# Designing an antibody Fv against a Streptomyces Fic family toxin

The target is the toxin component of a Streptomyces Fic family toxin-antitoxin system, possibly a single domain of it: MAAEARHRAEVLDHEVYPEPHHKAAALLCELARNPSLEKRNLLFAATVTAAYLSACGMPVSPGLDTVLPLARAARDGLPVREVAAQIKTWTS

The starting Fv, numbered sequentially along each chain, is: VH: EVQLVQSGAEVKKPGESLKISCQAFGYDLTKLVIEWIRQMPGQGLEWIGLIVITYSLANYNENFKGQATLSADKSSSTAYLQWSSLKASDTAMYFCARLVFEDDDFLPLQYWGQGTMVTVSS VL: DVVMTQTPLSLPVTPGEPASISCTSGQSLVTSEGDNELHWYLQKPGQSPKLLIYKASNRFSGVPDRFSGSGSGTDFTLKISRVEAEDVGVYFCSQIFHLPYTFGQGTKLEIK

Folding the sequences together gives this model.
């Protein structure tokens, strides 16, 4: 499951989402929307996304105060492109 | 029973590197996040960073970027903290701890390793 | 960094009497989900920290009911209704909401 989610983010990046903030948005949406584990929660999705952004060299790593509201929005249907737009504002 | 077991105490000289381990038992690998915290003698706790084991993705406290490196081995459920070019001021107890994401009763840092004492002296 | 300020830093207590520790956060710890991401730990001499109270007011499993937590937003309190000898150690508040995660300085509880 976790390996599949990481693989999906990489595939989406190659084909559809070339930029880091788009990859992060795709990953967040995937984790927030696909609760393959009955006990999944938004905190894990937010933690993974923040770590991904940090690994991509973003100047400031966003905390749960920033990522958790977006994770909730993604779960509730905010499209990937809108999630990506939000993430982009965190670095500008 | 969830358990985090850390590698043993180390004595180092300034300029040497460090690699300590934290092996997790009794849990689901899919949501394992290991945090690293240090405590200098007689002082409080400093968060070094975390690693998401499944993805091998690390997030660092900015104060420790360039010094600390976090890594993981999924097959053995083991997280590693590496520290380059140790200084005497890096003498501390190093803890790993686990975030839990398994249910609605999220319980942060409820499982701590026993600590690894690292002494850096000439 | 969000500064977590504990008072007092040293707390000598007579056995059987109450104790109170304050923790103030430089920024609000209330999540969009309504939770306070403020947690209390006890580090007994020679041991690792252990969770006492999570999300400001919830006692962790096995923690005696003489421990209670309260507060919201930026101001939090840990109370021990009747201090026992086994309660000696250093108490830390922590937050895991704003990066980097931070801890209070610690409150050393001692029997006088």
């Amino acid at each position: 499951m976790a390996a599949e989610a990481r693989h999906r983010a990489e595939v989406l990046d190659h084909e559809v989402y070339p930029e880091p903030h788009h990859k992060a948005a795709a990953l967040l949406c995937e984790l927030a929307r696909n609760p393959s584990l009955e006990k999944r929660n938004l905190l894990f999705a937010a933690t993974v996304t923040a770590a991904y952004l940090s690994a991509c060299g973003m100047p400031v790593s966003p905390g749960l105060d920033t990522v958790l509201p977006l994770a909730r929005a993604a779960r509730d249907g905010l499209p990937v492109r809108e999630v990506a737009a939000q993430i982009k504002t965190w670095t500008s | 029973e969830v358990q985090l077991v850390q590698s043993g105490a180390e004595v180092k000289k300034p300029g040497e590197s460090l690699k300590i381990s934290c092996q997790a038992f009794g849990y689901d690998l899919t949501k394992l996040v290991i945090e690293w915290i240090r405590q200098m003698p007689g002082q409080g706790l400093e968060w070094i960073g975390l690693i998401v084991i499944t993805y091998s993705l690390a997030n660092y406290n900015e104060n420790f970027k360039g010094q600390a490196t976090l890594s993981a081995d999924k097959s053995s459920s083991t997280a590693y903290l590496q520290w380059s070019s140790l200084k005497a001021s890096d003498t501390a107890m190093y803890f790993c701890a686990r975030l839990v994401f398994e249910d609605d009763d999220f319980l942060p840092l409820q499982y701590w390793g026993q600590g690894t004492m690292v002494t850096v002296s000439s | 960094d969000v500064v977590m300020t504990q008072t007092p830093l040293s707390l000598p207590v007579t056995p059987g009497e109450p104790a109170s520790i304050s923790c103030t956060s430089g920024q609000s710890l209330v999540t969009s989900e309504g939770d306070n991401e403020l947690h209390w730990y006890l580090q007994k001499p020679g041991q690792s920290p252990k969770l006492l109270i999570y999300k400001a007011s919830n006692r962790f499993s096995g923690v005696p009911d003489r421990f209670s937590g309260s507060g919201s937003g930026t101001d939090f309190t840990l109370k021990i209704s009747r201090v026992e000898a086994e309660d000696v150690g250093v108490y830390f508040c922590s937050q895991i909401f704003h990066l980097p995660y931070t801890f209070g300085q610690g409150t050393k509880l001692e029997i006088k």

Every structure and binding outcome here is computed, and none is measured.

## CDR-H1, CDR-H2 and CDR-L3

The heavy-chain Y55R + light-chain L99F mutant is predicted to engage the target more strongly than the starting design does. Heavy-chain Tyr55 rests on target Val48, whereas arginine only grazes Leu27, Leu31 and Val48. Light-chain Leu99 lies along target Ser61, Pro62 and Gly63, and phenylalanine keeps only Ser61. Neither change in packing explains the gain, though a new hydrogen bond from light-chain Ser32 to target Arg72 may contribute. This mutant becomes the baseline.

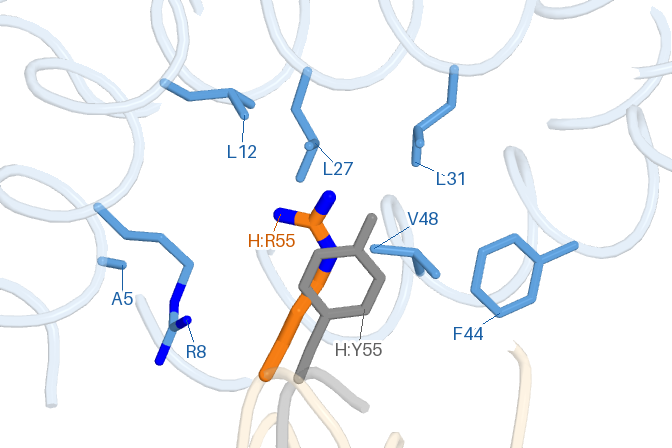
Heavy-chain Y55R near target Leu27, Leu31 and Val48, with the old side chain gray, the new one orange and target residues blue. Here and below, any dashes link polar atoms that lie close in one sampled model; the text counts only contacts that most of the models share.

Applied to the baseline, heavy-chain K31E + R55H with light-chain H98N strongly disfavors predicted binding. Heavy-chain Glu31 adds target Leu37 to the Phe44 contact that lysine makes, and His55 remains peripheral. Light-chain Asn98 gives up histidine's hydrogen bond and packing with target Asp65. Hydrogen bonds elsewhere to target Ser61, Asp65 and Arg72 also vanish, so the cost may lie in a generally weakened polar network.

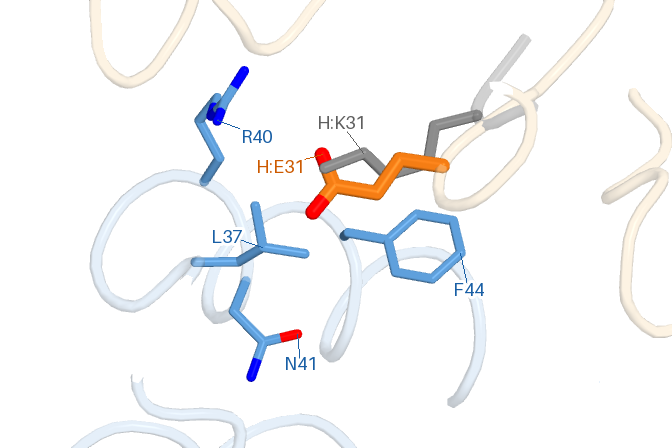
Heavy-chain K31E beside target Leu37 and Phe44.

Consider heavy-chain K31D + L99V, which tends to leave predicted binding alone. Heavy-chain Asp31 sits against target Phe44 as lysine does, and neither residue at heavy-chain 99 makes steady contact. A positive charge at heavy-chain 31 therefore seems dispensable. The baseline stays.

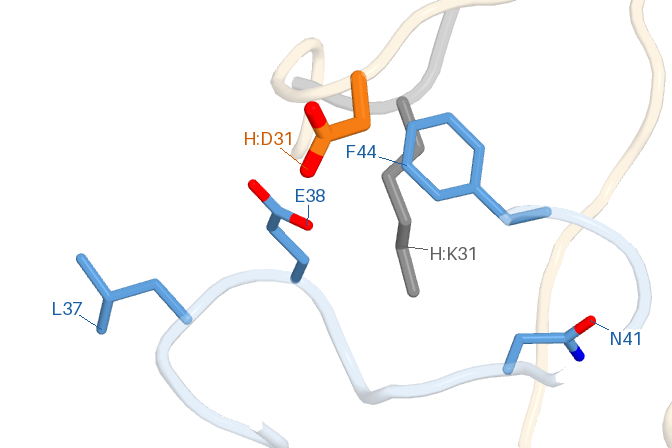
Heavy-chain K31D near target Asn41 and Phe44.

## CDR-H3 and its surroundings

As I read the prediction, heavy-chain L50Q + F101M with light-chain S32F is a large loss for binding. Heavy-chain Leu50 presses on target Thr47, which glutamine hardly reaches. Heavy-chain Phe101 covers target Leu43 and Phe44, while methionine only brushes Leu43. Light-chain Phe32 trades serine's hydrogen bond to target Arg72 for packing on Leu68, Pro69 and Arg72. That new packing apparently cannot make up for uncovering the hydrophobic patch under the heavy chain.

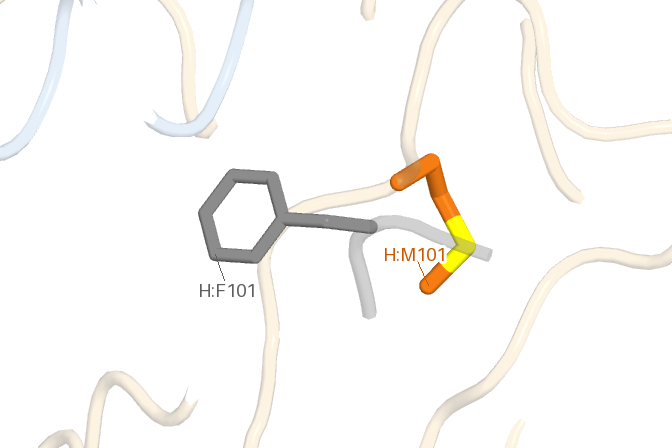
Heavy-chain F101M, with the old binder laid onto the new pose and no target residue close enough to draw.

With heavy-chain D103E + L107R, predicted binding remains about level with the baseline. Heavy-chain Asp103 skims target Arg40, and the longer glutamate leans on Lys39 without forming a salt bridge. Heavy-chain 107 has no steady contact either way. Neither mutation is kept.

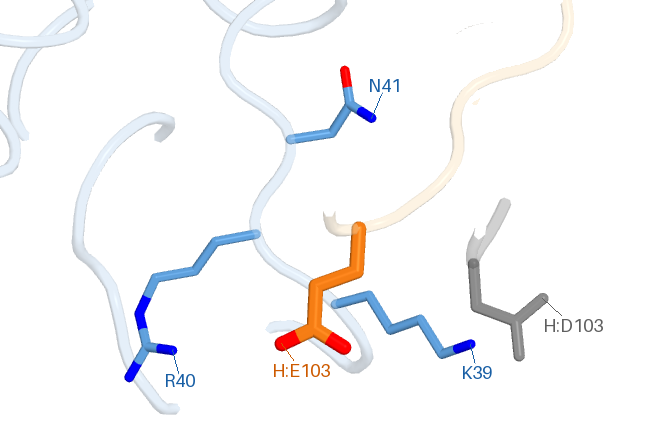
Heavy-chain D103E near target Lys39, Arg40 and Asn41, with the old binder laid onto the new pose.

## The light chain around target Leu64

The light-chain S32G + H98R + P100Q mutant is predicted to engage the target more strongly than the baseline does. Light-chain Gly32 exchanges serine's bond to target Arg72 for a backbone-to-backbone hydrogen bond with Leu64. Light-chain Arg98 abandons histidine's partner, target Asp65, to bond with the Ser61 backbone and lie against Pro62. Light-chain 100 still has no steady contact.

The pose shifts as well. Hydrogen bonds from heavy-chain Asn59 to target Ser61 and from light-chain Phe97 to Asp65 are lost, but heavy-chain Arg55 gains a salt bridge with target Glu30, and light-chain Thr31 and Glu33 settle on target Leu64 and Leu68. Glycine's small size and flexibility may permit this seating, although no mutation is tested alone. All three enter the baseline.

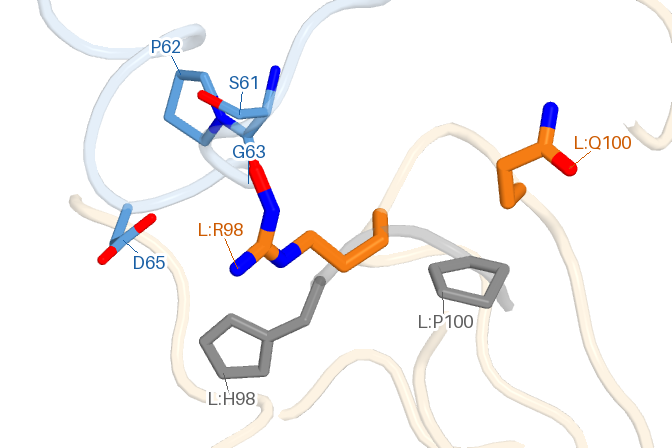
Light-chain H98R + P100Q with target Ser61, Pro62, Gly63 and Asp65.

Applied to this baseline, heavy-chain D104Q + F106W with light-chain F99L is predicted to be roughly binding-neutral. Light-chain Phe99 now nestles among target Ala46, Ala50, Val60, Leu64 and Val67, whereas leucine reaches Ala46, Pro62 and Leu64. Heavy-chain Trp106 packs against target Leu43 and Leu68, where phenylalanine only skims Leu43, and heavy-chain 104 stays marginal near target Arg40. Gains and losses may cancel, and the baseline stands.

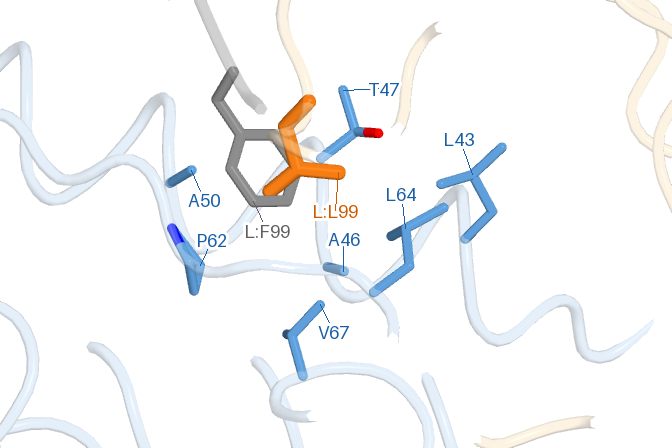
Light-chain F99L among target Ala46, Ala50, Pro62, Leu64 and Val67.

Consider heavy-chain V33Y + light-chain F97Y, which tends to worsen predicted binding sharply. Light-chain Tyr97 keeps phenylalanine's contacts with target Gly63, Leu64 and Asp65 and adds hydrogen bonds to Asp65. Heavy-chain Tyr33, however, meets target Thr47 in place of valine's partner Phe44, and heavy-chain Lys31 loses Phe44 too. The bulky ring plausibly disrupts that patch. Added hydrogen bonds do not guarantee a better interface.

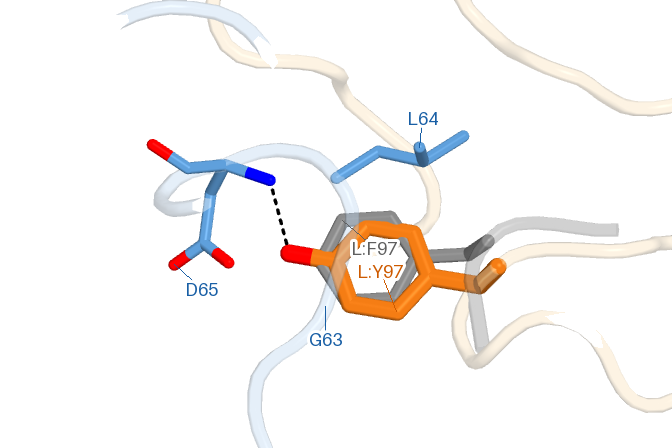
Light-chain F97Y against target Gly63, Leu64 and Asp65.

## The CDR-H2 tip and the light-chain loops

On my reading of the model, heavy-chain R55W with light-chain G32I + E37L is a loss for binding. Heavy-chain Trp55 gains packing on target Leu31 and Val48 but forfeits the Glu30 salt bridge. Light-chain Ile32 loses glycine's backbone bond to target Leu64 and only grazes Pro69, while light-chain Leu37 touches Leu64 as glutamate does. Extra hydrophobic surface seems a poor exchange for these polar links.

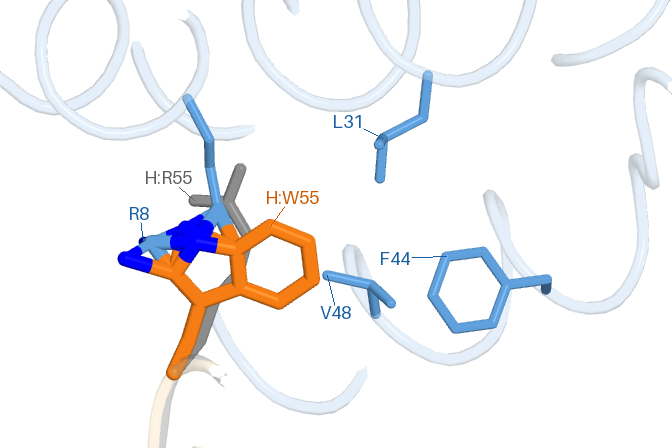
Heavy-chain R55W near target Leu31 and Val48, with the old binder laid onto the new pose.

For heavy-chain L57I + D103V with light-chain F97L, predicted binding deteriorates greatly relative to the baseline. Heavy-chain Ile57 keeps target Tyr52 and adds Ala51, and Val103 drops aspartate's faint contacts with target Lys39 and Arg40. Light-chain Leu97 holds target Leu64 but no longer covers Gly63 or Asp65. Light-chain Gly32 also loses its backbone bond, suggesting that the flat ring helps seat the neighbouring loop.

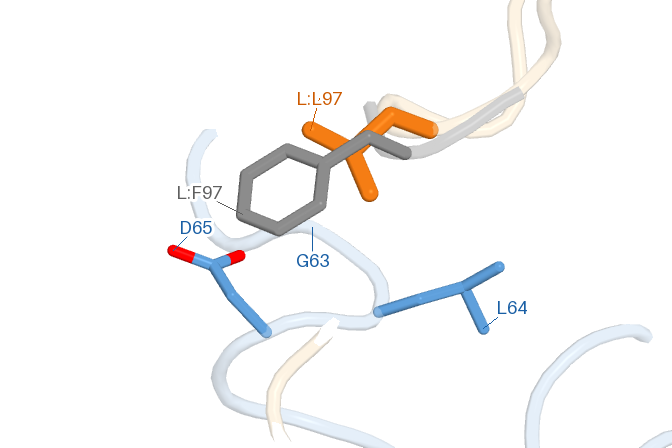
Light-chain F97L beside target Gly63, Leu64 and Asp65.

The heavy-chain E102L + light-chain F97V mutant is predicted to engage the target less strongly than the baseline does. Heavy-chain Leu102 loses only a glancing contact with target Arg40. Light-chain Val97 retains the backbone bond to target Leu64 but none of the ring's packing, the likelier cost. Valine covers less than leucine, yet this mutant suffers less, so the accompanying mutations probably matter too.

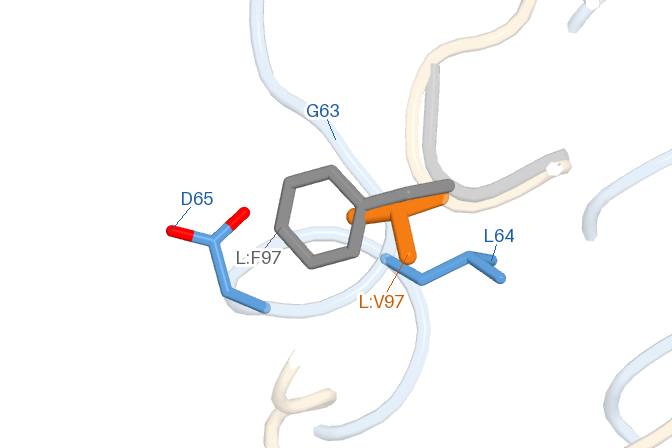
Light-chain F97V beside target Gly63, Leu64 and Asp65.

Applied to the baseline, heavy-chain R55S + A58S + L99Y heavily disfavors modelled binding. Heavy-chain Ser55 touches target Ala2 and cannot replace the Glu30 salt bridge. Heavy-chain 58 and 99 remain barely in reach of target Ala51 and Thr47, respectively. The light chain also loses contacts with target Leu64 and Leu68, so the disturbance appears to cross the interface.

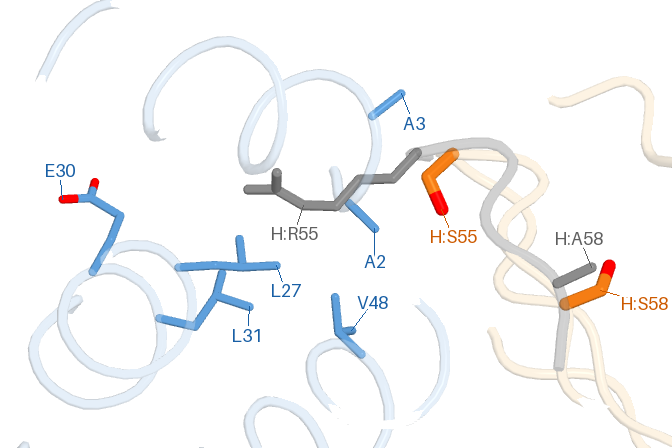
Heavy-chain R55S + A58S with target Ala2, Glu30 and Val48.

Consider heavy-chain R55M + L57M with light-chain E33W, which tends to worsen predicted binding markedly. Heavy-chain Met55 packs on target Val48 instead of pairing with Glu30, and Met57 keeps leucine's contact with target Tyr52. Light-chain Trp33 spreads over target Leu42, Leu68 and Arg72 and bonds to the Leu68 backbone, but sacrifices glutamate's salt bridge with Arg72. Removing both charge pairs is a plausible cause.

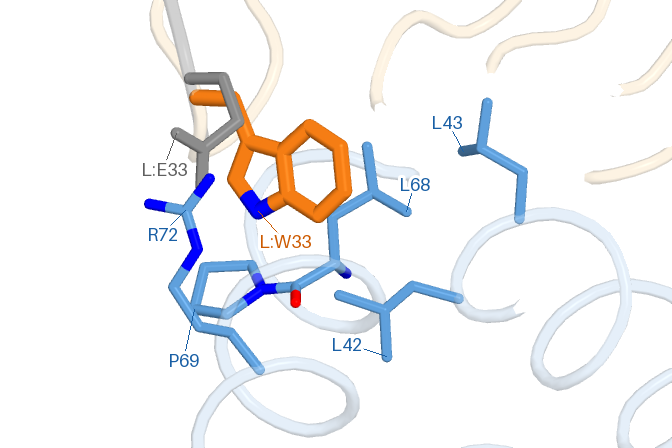
Light-chain E33W near target Leu42, Leu68 and Arg72.

## CDR-H2 and the base of CDR-H3

To my eye, heavy-chain L57V + L99R with light-chain F99V is a severe predicted loss for binding. No reliable pose emerges, so only the old contacts are informative. Valine shortens both heavy-chain Leu57, which rests on target Tyr52, and light-chain Phe99, which fills the pocket by target Leu64. Heavy-chain Arg99 puts a charge where leucine just reaches target Thr47. Any of these could be responsible.

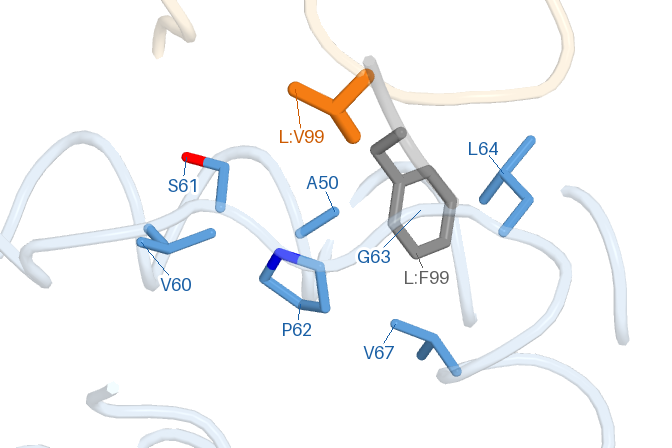
Light-chain F99V with target Ala50, Val60, Leu64 and Val67.

With heavy-chain V52H + L99H and light-chain T31V, predicted binding falls far below the baseline. Heavy-chain His52 keeps target Phe44 but loses valine's contact with Val48, and His99 loses a slight touch on target Thr47. Light-chain Val31 adds target Leu68 to Leu64. The pose shifts, and heavy-chain Lys31, Leu50 and Phe101 lose target Phe44, Thr47 and Leu43, respectively. The polar rings may fit this hydrophobic face poorly.

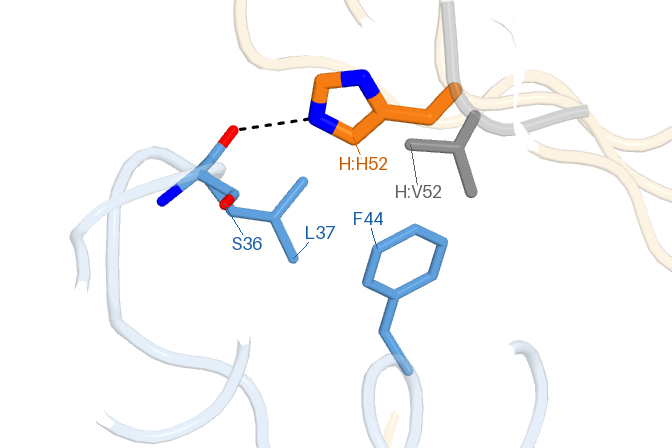
Heavy-chain V52H near target Leu37 and Phe44, with the old binder laid onto the new pose.

The heavy-chain L57K + A58L + L99G mutant is predicted to engage the target far less strongly than the baseline does. Again the model finds no dependable pose, so contacts cannot explain the result. Heavy-chain Lys57 brings charge to the site facing target Tyr52, Leu58 adds bulk where alanine skims target Ala51, and Gly99 removes a side chain that may support CDR-H3.

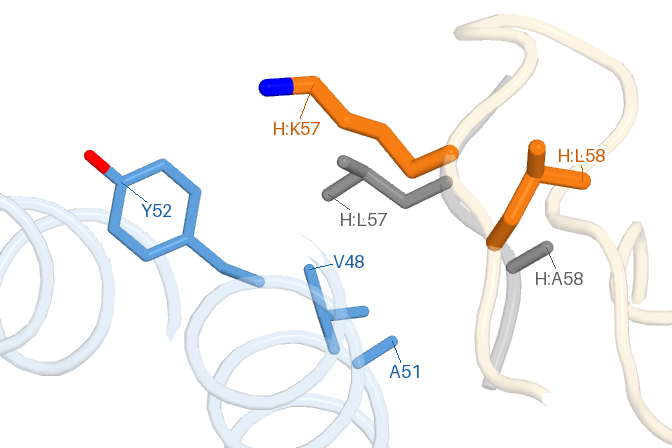
Heavy-chain L57K + A58L near target Val48, Ala51 and Tyr52, with the mutant laid onto the earlier pose.

## The whole interface

The best design carries heavy-chain Y55R and light-chain S32G + H98R + L99F + P100Q. Its predicted binding is far better than that of the start, and its modelled interface is moderately confident.

Its sequence is: VH: EVQLVQSGAEVKKPGESLKISCQAFGYDLTKLVIEWIRQMPGQGLEWIGLIVITRSLANYNENFKGQATLSADKSSSTAYLQWSSLKASDTAMYFCARLVFEDDDFLPLQYWGQGTMVTVSS VL: DVVMTQTPLSLPVTPGEPASISCTSGQSLVTGEGDNELHWYLQKPGQSPKLLIYKASNRFSGVPDRFSGSGSGTDFTLKISRVEAEDVGVYFCSQIFRFQYTFGQGTKLEIK

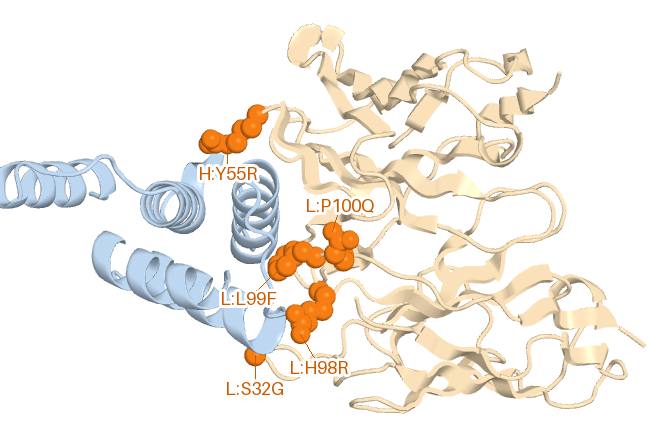
The final complex, with the target pale blue, the binder pale orange and side chains that differ from the start as orange spheres.

Because every mutant combines mutations, preferences at single positions are inferences. On the target helix bearing Leu43, Phe44, Thr47, Val48 and Tyr52, the predictions favor compact hydrophobic residues at heavy-chain 33, 50, 52 and 57, and phenylalanine at heavy-chain 101. Around target Leu64 they favor phenylalanine at light-chain 97, a large hydrophobic residue at light-chain 99, and glycine at light-chain 32 for a close backbone approach.

At the edges, the predictions favor heavy-chain Arg55 paired with target Glu30, light-chain Glu33 paired with target Arg72, and light-chain Arg98 bonded to the target Ser61 backbone. Heavy-chain 31, 103, 104 and 107 appear to tolerate some change. The predictions argue against trading the salt bridges for packing, shrinking the key phenylalanines, placing bulky or polar groups against the hydrophobic helix, and straying from an aliphatic side chain at heavy-chain 99.